# Editing a minibinder against a DUF427 protein

The target is a DUF427 domain-containing protein from Gammaproteobacteria.

Target sequence: MSHLCIRLINSDELLVSADAGQVQQIEGNYYIHPDCIDKDKFETSDRIYNCPVKGTSYWVDVKTKRGYLNDICWVYPDPLPDYRHIAGWYGFYPEQRKYEIEI

Starting binder sequence: GKYLNSEELEIARKLAQEYLQKKYPDKPPSPNFSGYTEEELREAAEYVYENYYPDYEYPISVSELLGP

Predicted structure:
Amino acid sequence: MSHLCIRLINSDELLVSADAGQVQQIEGNYYIHPDCIDKDKFETSDRIYNCPVKGTSYWVDVKTKRGYLNDICWVYPDPLPDYRHIAGWYGFYPEQRKYEIEI
Amino acid sequence: GKYLNSEELEIARKLAQEYLQKKYPDKPPSPNFSGYTEEELREAAEYVYENYYPDYEYPISVSELLGP
């Protein structure tokens, strides 16, 4: 893989563009370097997911041209030690209900 | 569209754990589903979808079941 794009489903709106060094695949999910995330559009919420092995993650929403979408991705700001390599990276499910991943 | 949101997925994970613990009682409970094969997880996701969320447009994927 040399490049990854994430597009809003049924749209030409690009949500994420990332080079290979800005992507990790962990347990099937794509983790995107924070530099690829437009902080004017993506908003970290106070809704959490507690993973017994990775720690506490926060759901992230996104402002799109078609409206506001909740829980588009997630972030572990302070993961447990074995997962330090994803600290601050944004996780995306590989199977899209709100977006498509293009590699 | 009608698909599970994050709160519904939390409920679905609990239901999937219950299914797996009953069907594979020799496996210890695992909060992150470790110890189950991809096929076993797909089976659990299908069971939960068919029995609790059959009106939803899309089935539950293994990735959604495993969670963040």
């Amino acid at each position: 893989m040399s490049h990854l794009c994430i597009r809003l489903i049924n749209s030409d709106e690009l949500l994420v563009s990332a080079d290979a060094g800005q992507v990790q695949q962990i347990e099937g999910n794509y983790y995107i370097h924070p530099d690829c995330i437009d902080k004017d559009k993506f908003e970290t919420s106070d809704r959490i997911y507690n993973c017994p092995v990775k720690g506490t993650s926060y759901w992230v929403d996104v402002k799109t041209k078609r409206g506001y979408l909740n829980d588009i991705c997630w972030v572990y700001p302070d993961p447990l030690p074995d997962y330090r390599h994803i600290a601050g990276w944004y996780g995306f499910y590989p199977e899209q209900r709100k977006y498509e991943i293009e590699i | 569209g009608k698909y599970l949101n994050s709160e519904e997925l939390e409920i679905a994970r609990k239901l999937a754990q219950e299914y797996l613990q009953k069907k594979y009682p020799d496996k210890p409970p695992s909060p992150n589903f470790s110890g189950y094969t991809e096929e076993e997880l797909r089976e659990a996701a299908e069971y939960v979808y068919e029995n609790y969320y059959p009106d939803y447009e899309y089935p539950i994927s293994v990735s959604e079941l495993l969670g963040p």

All structures and binding effects here are computed, not measured, and may be mistaken.

## 1. What do S61F and P68R do?

The pair is expected to hurt badly, so the start remains the working design. The binder's terminal P68 rests against target Y49, W59, W74 and Y76, and its backbone hydrogen-bonds to target K54 and Y76. Binder S61 only grazes target E95 and R97. The variant has no reliable placement. A long, charged arginine probably suits the aromatic pocket poorly, though F61 could also contribute.

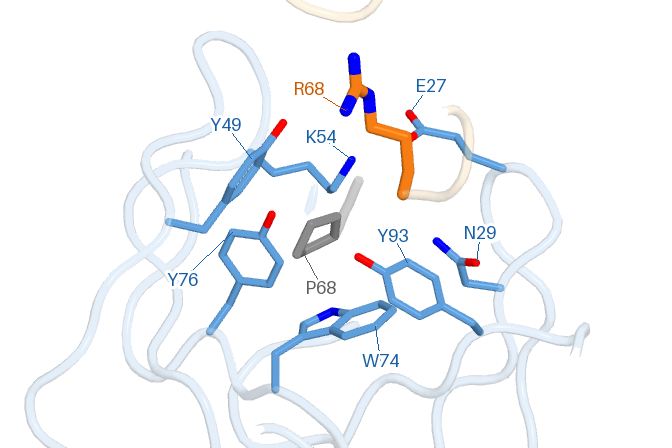
P68R laid onto the earlier design's pose near target Y49, W74 and Y76, with the old side chain gray, the new one orange and target residues blue. The close-ups each come from a single predicted structure, whose polar contacts are dashed; the text follows the consensus of the predictions, so the two can differ.

## 2. How do S61L, E64S and L66Y fare?

They come out far behind in the prediction and are dropped. In the binder's third helix, E64 lies against target Y93 and L66 brushes target Y49, while S61 sits in the preceding loop. Serine may be too short to replace E64, but the variant's position is uncertain and no edit can be singled out.

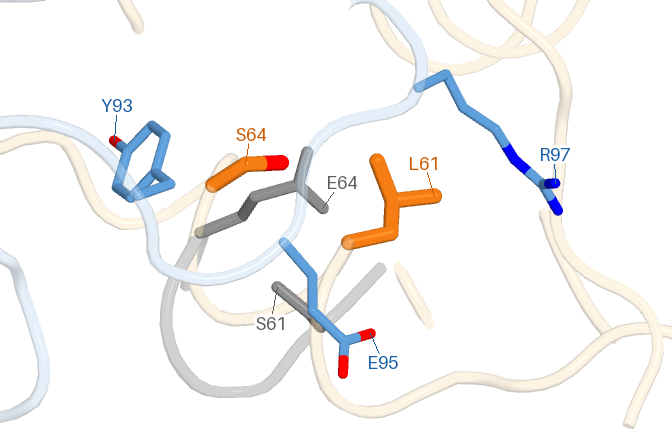
E64S and S61L with target Y93, E95 and R97.

## 3. What happens with P31A, E64F and P68G?

This set underperforms severely in silico, with no trustworthy bound arrangement, and is not kept. All three edits alter contacting residues: binder P31 meets target P52, E64 meets target Y93, and P68 fills the aromatic pocket. Glycine gives up proline's ring and rigidity, a plausible cost that cannot be separated from the other edits.

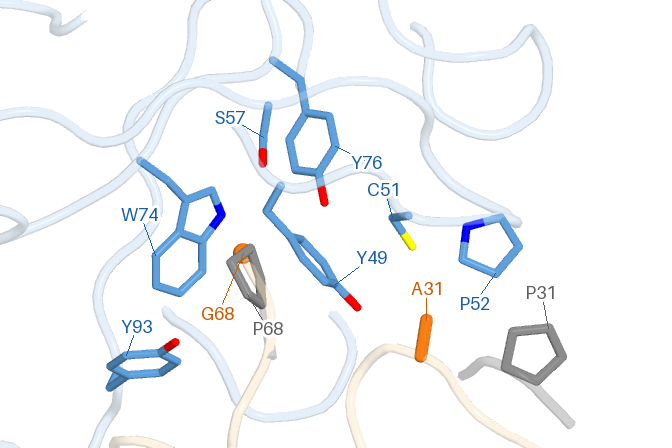
P68G and P31A with target Y49, P52, W74 and Y76.

## 4. What about E10N with P31L?

The pair comes out ahead in the prediction and enters the working design. In the binder's first helix, N10 only skims target I48 and Y49, whereas E10 lay against Y49. L31 keeps proline's contact with target P52, and binder S63 shifts from target P94 to Y93. Leucine may suit that nonpolar spot, but the contacts offer no clear explanation.

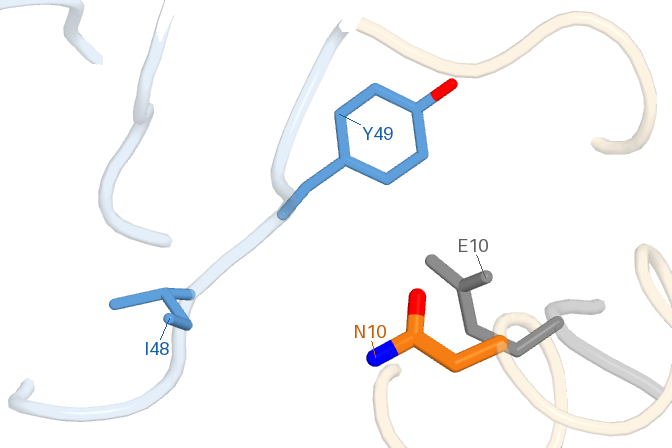
E10N with target I48 and Y49.

## 5. What comes of S6I, Q17R and L66K?

Together they are expected to help, and all are carried forward. Binder S6 touched target W59 and hydrogen-bonded to target D71. I6 gives up that bonding and lies against target R47, W59 and D71, plausibly offering the tryptophan more nonpolar surface.

Binder position 17 makes no lasting contact either way, and K66 retains leucine's backbone hydrogen bond to target Y49. Elsewhere, binder R13 gains a hydrogen bond to target Y93, and S63 returns from Y93 to P94. The credit belongs to the set.

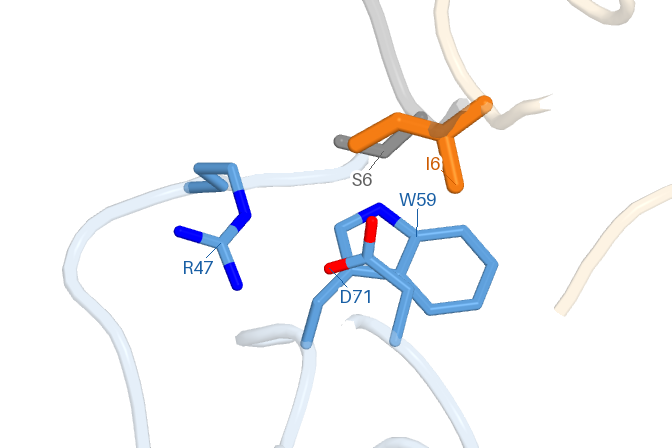
S6I with target R47, W59 and D71.

## 6. What do Y58F and P59L change?

The variant falls far behind in the prediction and is set aside. In this binder loop, Y58 leans on target R97 and the backbone of P59 hydrogen-bonds to it. Neither replacement keeps a persistent target contact. The tyrosine hydroxyl, proline's restraint on the backbone, or both may help hold the loop against the arginine.

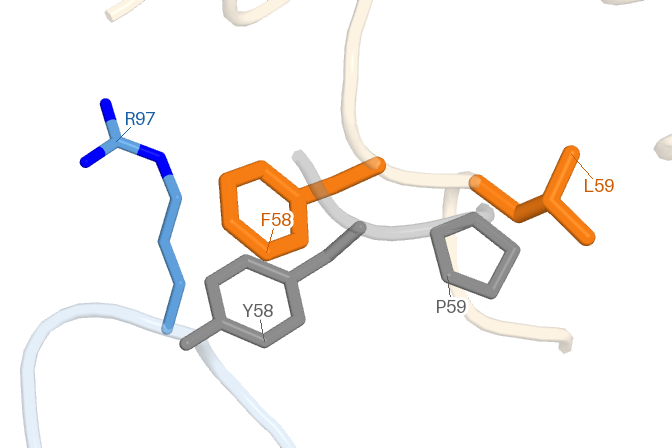
Y58F and P59L with target R97.

## 7. How does I6V compare?

It comes out about level in the prediction, and the working design keeps I6. Valine, one carbon smaller, still meets target W59 and D71 but no longer reaches R47. This suggests that a branched nonpolar side chain by the tryptophan is enough, and that the R47 contact adds little.

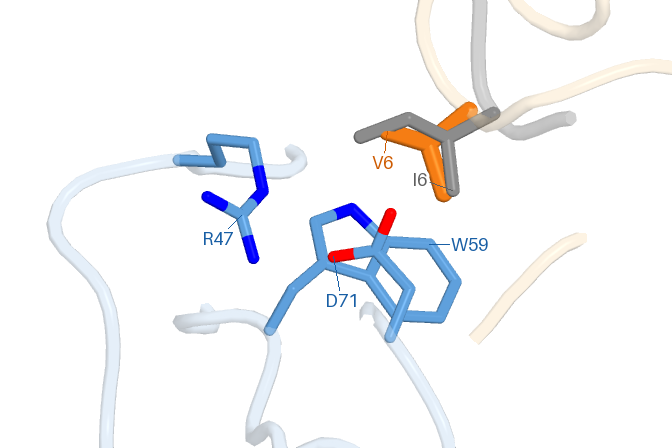
I6V with target R47, W59 and D71.

## 8. What is the effect of I6K?

This edit is expected to hurt greatly and is discarded. Isoleucine's contacts with target R47, W59 and D71 give way to an uncertain placement of the binder. Lysine could in principle pair with D71, but it also brings positive charge near R47 and lacks the compact branching of isoleucine and valine. Either might explain the loss.

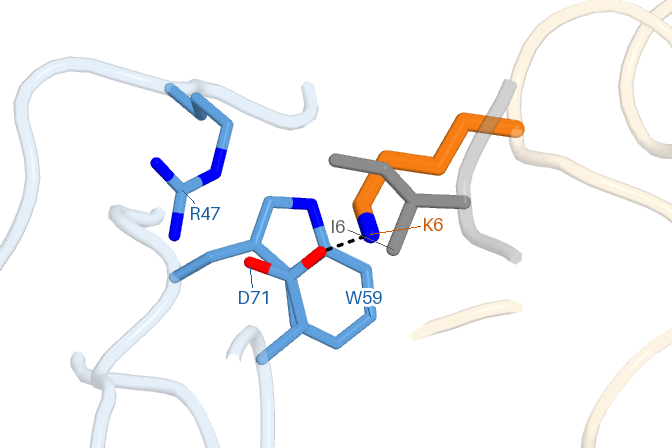
I6K with target R47, W59 and D71.

## 9. Where do Y3M and P68D lead?

They underperform heavily in silico, leaving the working design unchanged. Binder Y3 touches target R97, and P68 sits against target Y49, W59 and W74. No dependable pose emerges for the variant. Placing a carboxylate among aromatic rings is probably costly, although methionine's share is unknown.

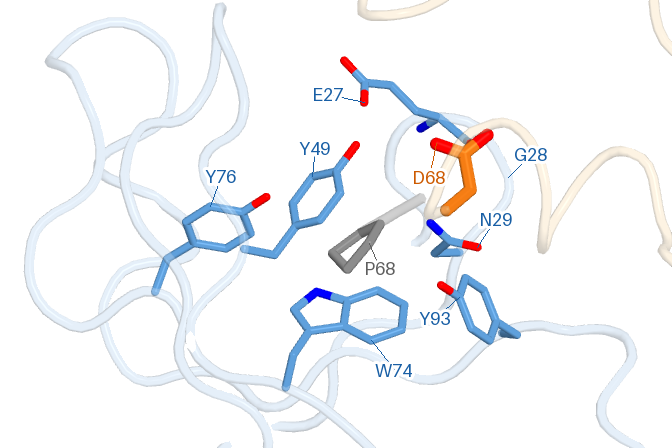
P68D laid onto the earlier design's pose near target Y49, W74 and Y76.

## 10. How do Y3R and I6S perform?

The prediction puts them far behind, and neither is kept. Binder Y3 contacts target R97 and I6 covers target W59, but the variant cannot be placed with confidence. Arginine may be repelled by target R97 and K98, while serine removes nonpolar surface. Earlier designs dock with S6, so serine alone need not prevent a pose.

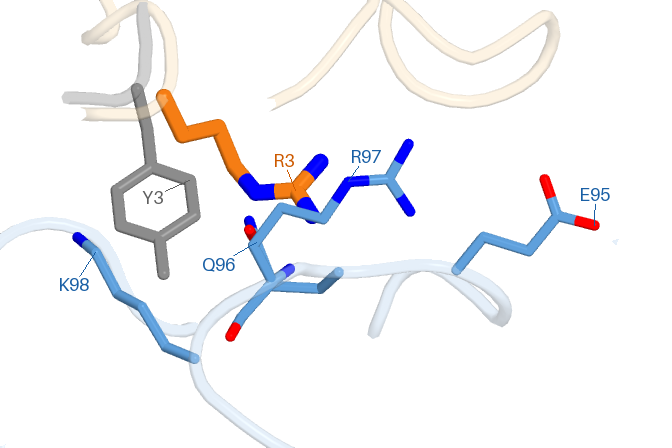
Y3R laid onto the earlier design's pose near target Q96, R97 and K98.

## 11. What does N10E do?

It outperforms the working design in silico and is adopted. Binder N10 has no consistent target contact, while the restored glutamate lies against target Y49. Its extra methylene probably helps it reach the ring, and glutamate also suits a helix better. In hindsight, the gain in trial 4 may have come from P31L, though the surrounding sequence has since changed.

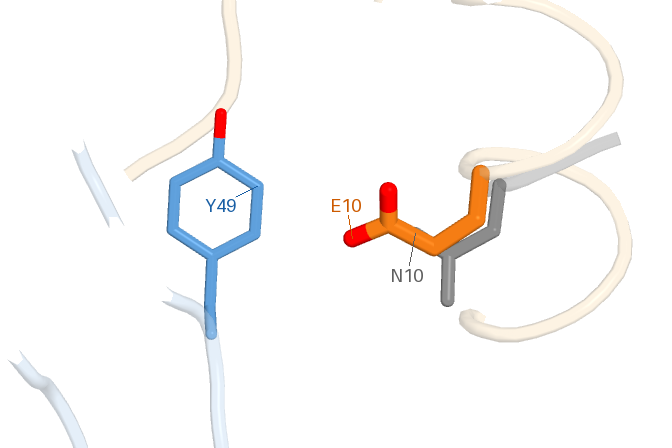
N10E with target Y49.

## 12. What follows from R13Y, P59Q and E64I?

The trio is expected to hurt substantially and is not retained. Binder R13 hydrogen-bonds to target Y93, E64 lies against the same tyrosine, and P59 lightly touches target R97. The variant finds no convincing pose. Replacing two partners of Y93 at once is a possible cause, but the individual effects are unresolved.

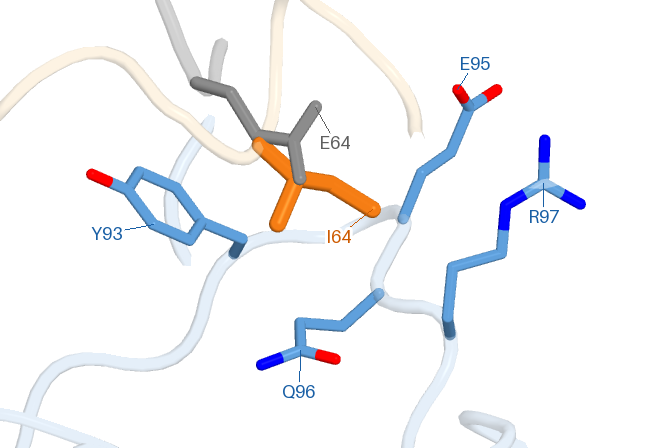
E64I with target Y93, E95, Q96 and R97.

## 13. How does E64D fare?

It comes out far behind in the prediction, so E64 stays. Aspartate forms a salt bridge with target R97 in place of glutamate's contact with target Y93, and binder S63 loses touch with target P94. Since the charge is unchanged, glutamate's length and fit in the helix appear to matter. A new salt bridge does not guarantee a better design.

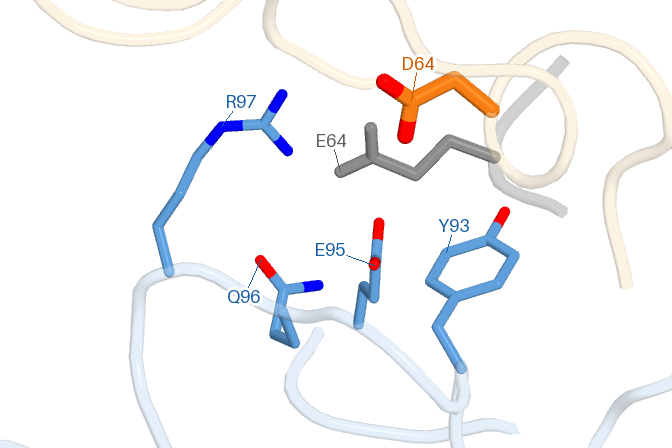
E64D with target Y93, E95, Q96 and R97.

## 14. What happens with P68I?

Isoleucine underperforms by a wide margin in silico, and proline remains. P68 nestles among target Y49, W59, W74 and Y76, with backbone hydrogen bonds to K54 and Y76, whereas the variant has no credible placement. Nonpolar character alone is apparently insufficient. The pocket probably favors proline's compact ring and constrained backbone, which fits the other variants at this position too.

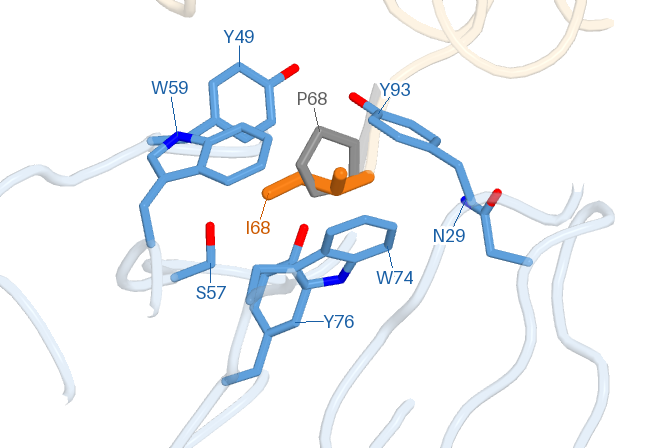
P68I with target Y49, W59, W74 and Y76.

## 15. What difference does Y3D make?

The prediction is essentially unchanged, and Y3 is retained. Near the binder's N-terminus, tyrosine touches target R97 and K98, while aspartate touches only R97. An aromatic ring seems dispensable here. Negative charge beside these basic residues may offset the lost surface, although no salt bridge appears.

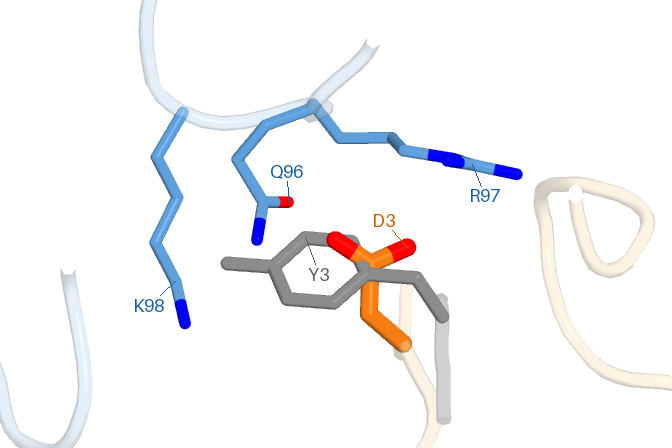
Y3D with target Q96, R97 and K98.

## 16. What results from E64A and G67R?

A large loss of binding is predicted, and both edits are dropped. Binder E64 contacts target Y93, while G67 passes lightly by target N29, Y49 and Y93. The variant's pose is unresolved. Alanine shortens the side chain at Y93, and arginine may crowd the tail's approach to the pocket, so either could be responsible.

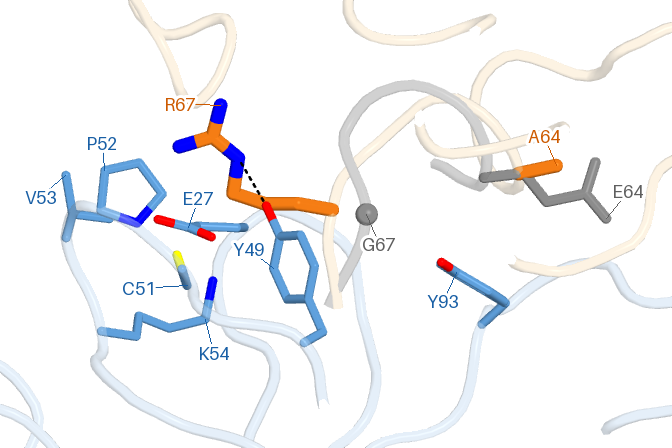
G67R and E64A with target Y49, K54 and Y93.

## 17. How do I6E, N32D and Y58E compare?

They underperform sharply in silico and are not carried forward. Binder E6 keeps target W59 and D71, loses R47 and adds a hydrogen bond to target Y93. D32 only brushes target P52 and V53, where N32 sat against P52. E58 keeps tyrosine's contact with target R97 and adds a salt bridge.

Meanwhile, binder Y3 loses target K98 and P68 loses target Y76. Those losses, or repulsion between E6 and target D71, may outweigh the new polar bonds.

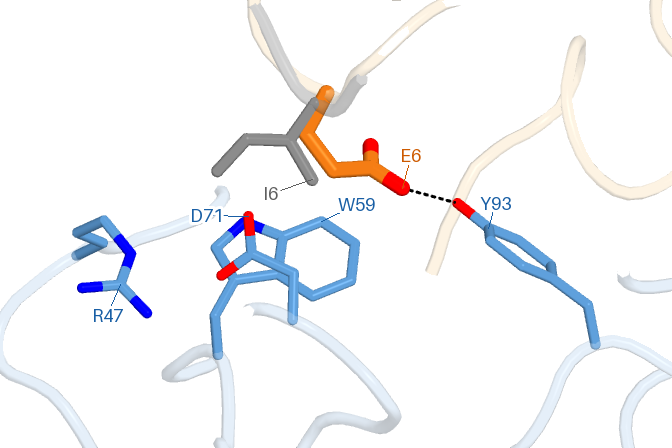
I6E with target R47, W59, D71 and Y93.

## 18. What does Y3K do?

It is expected to hurt, and the working design keeps tyrosine. Lysine touches target Q96 and R97 instead of R97 and K98. Aspartate also gives up K98 without a penalty, so positive charge beside basic target residues is the likelier problem. That reading also fits the variant containing Y3R.

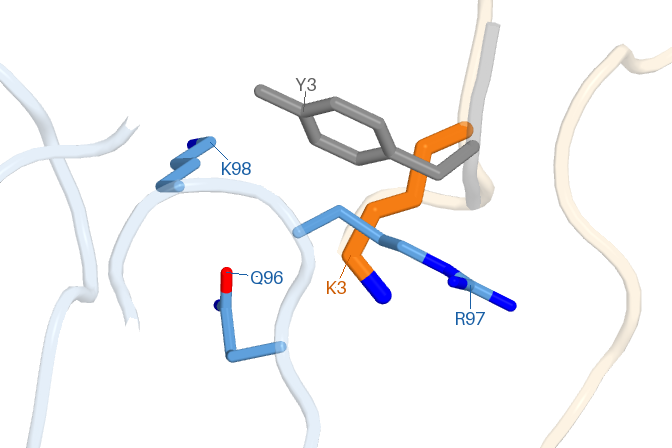
Y3K with target Q96, R97 and K98.

## What does this target want from a binder?

The best design overall comes from trial 11 and carries S6I, Q17R, P31L and L66K. It comes out far ahead of the start in the prediction, with a confidently modelled interface.

Final binder sequence: GKYLNIEELEIARKLAREYLQKKYPDKPPSLNFSGYTEEELREAAEYVYENYYPDYEYPISVSELKGP

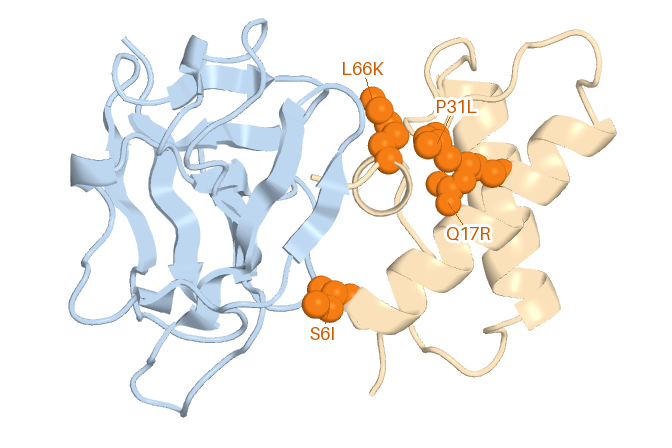
The whole final complex, with the target pale blue, the binder pale orange and side chains that differ from the start as orange spheres.

The predictions favor a terminal proline at binder position 68, set among target Y49, W59, W74 and Y76 with its backbone bonded to K54 and Y76. They also favor isoleucine or valine at position 6 against target W59, and glutamate at positions 10 and 64 to reach target Y49 and Y93. At position 3, by target R97, tyrosine and aspartate do about equally well.

Supporting contacts join binder R13 to target Y93, N32 to P52, Y58 to R97, S63 to P94, and the K66 backbone to Y49. None of these residues is edited alone, so their side-chain needs are less certain. The same holds for L31 and R17, which arrive in successful sets but are not among the final design's main contacts.

The predictions argue against lysine at binder positions 3 and 6, shortening either glutamate, replacing P68, or changing Y58 and P59 together. They also discourage giving up contact with the target's aromatic rings to gain a salt bridge.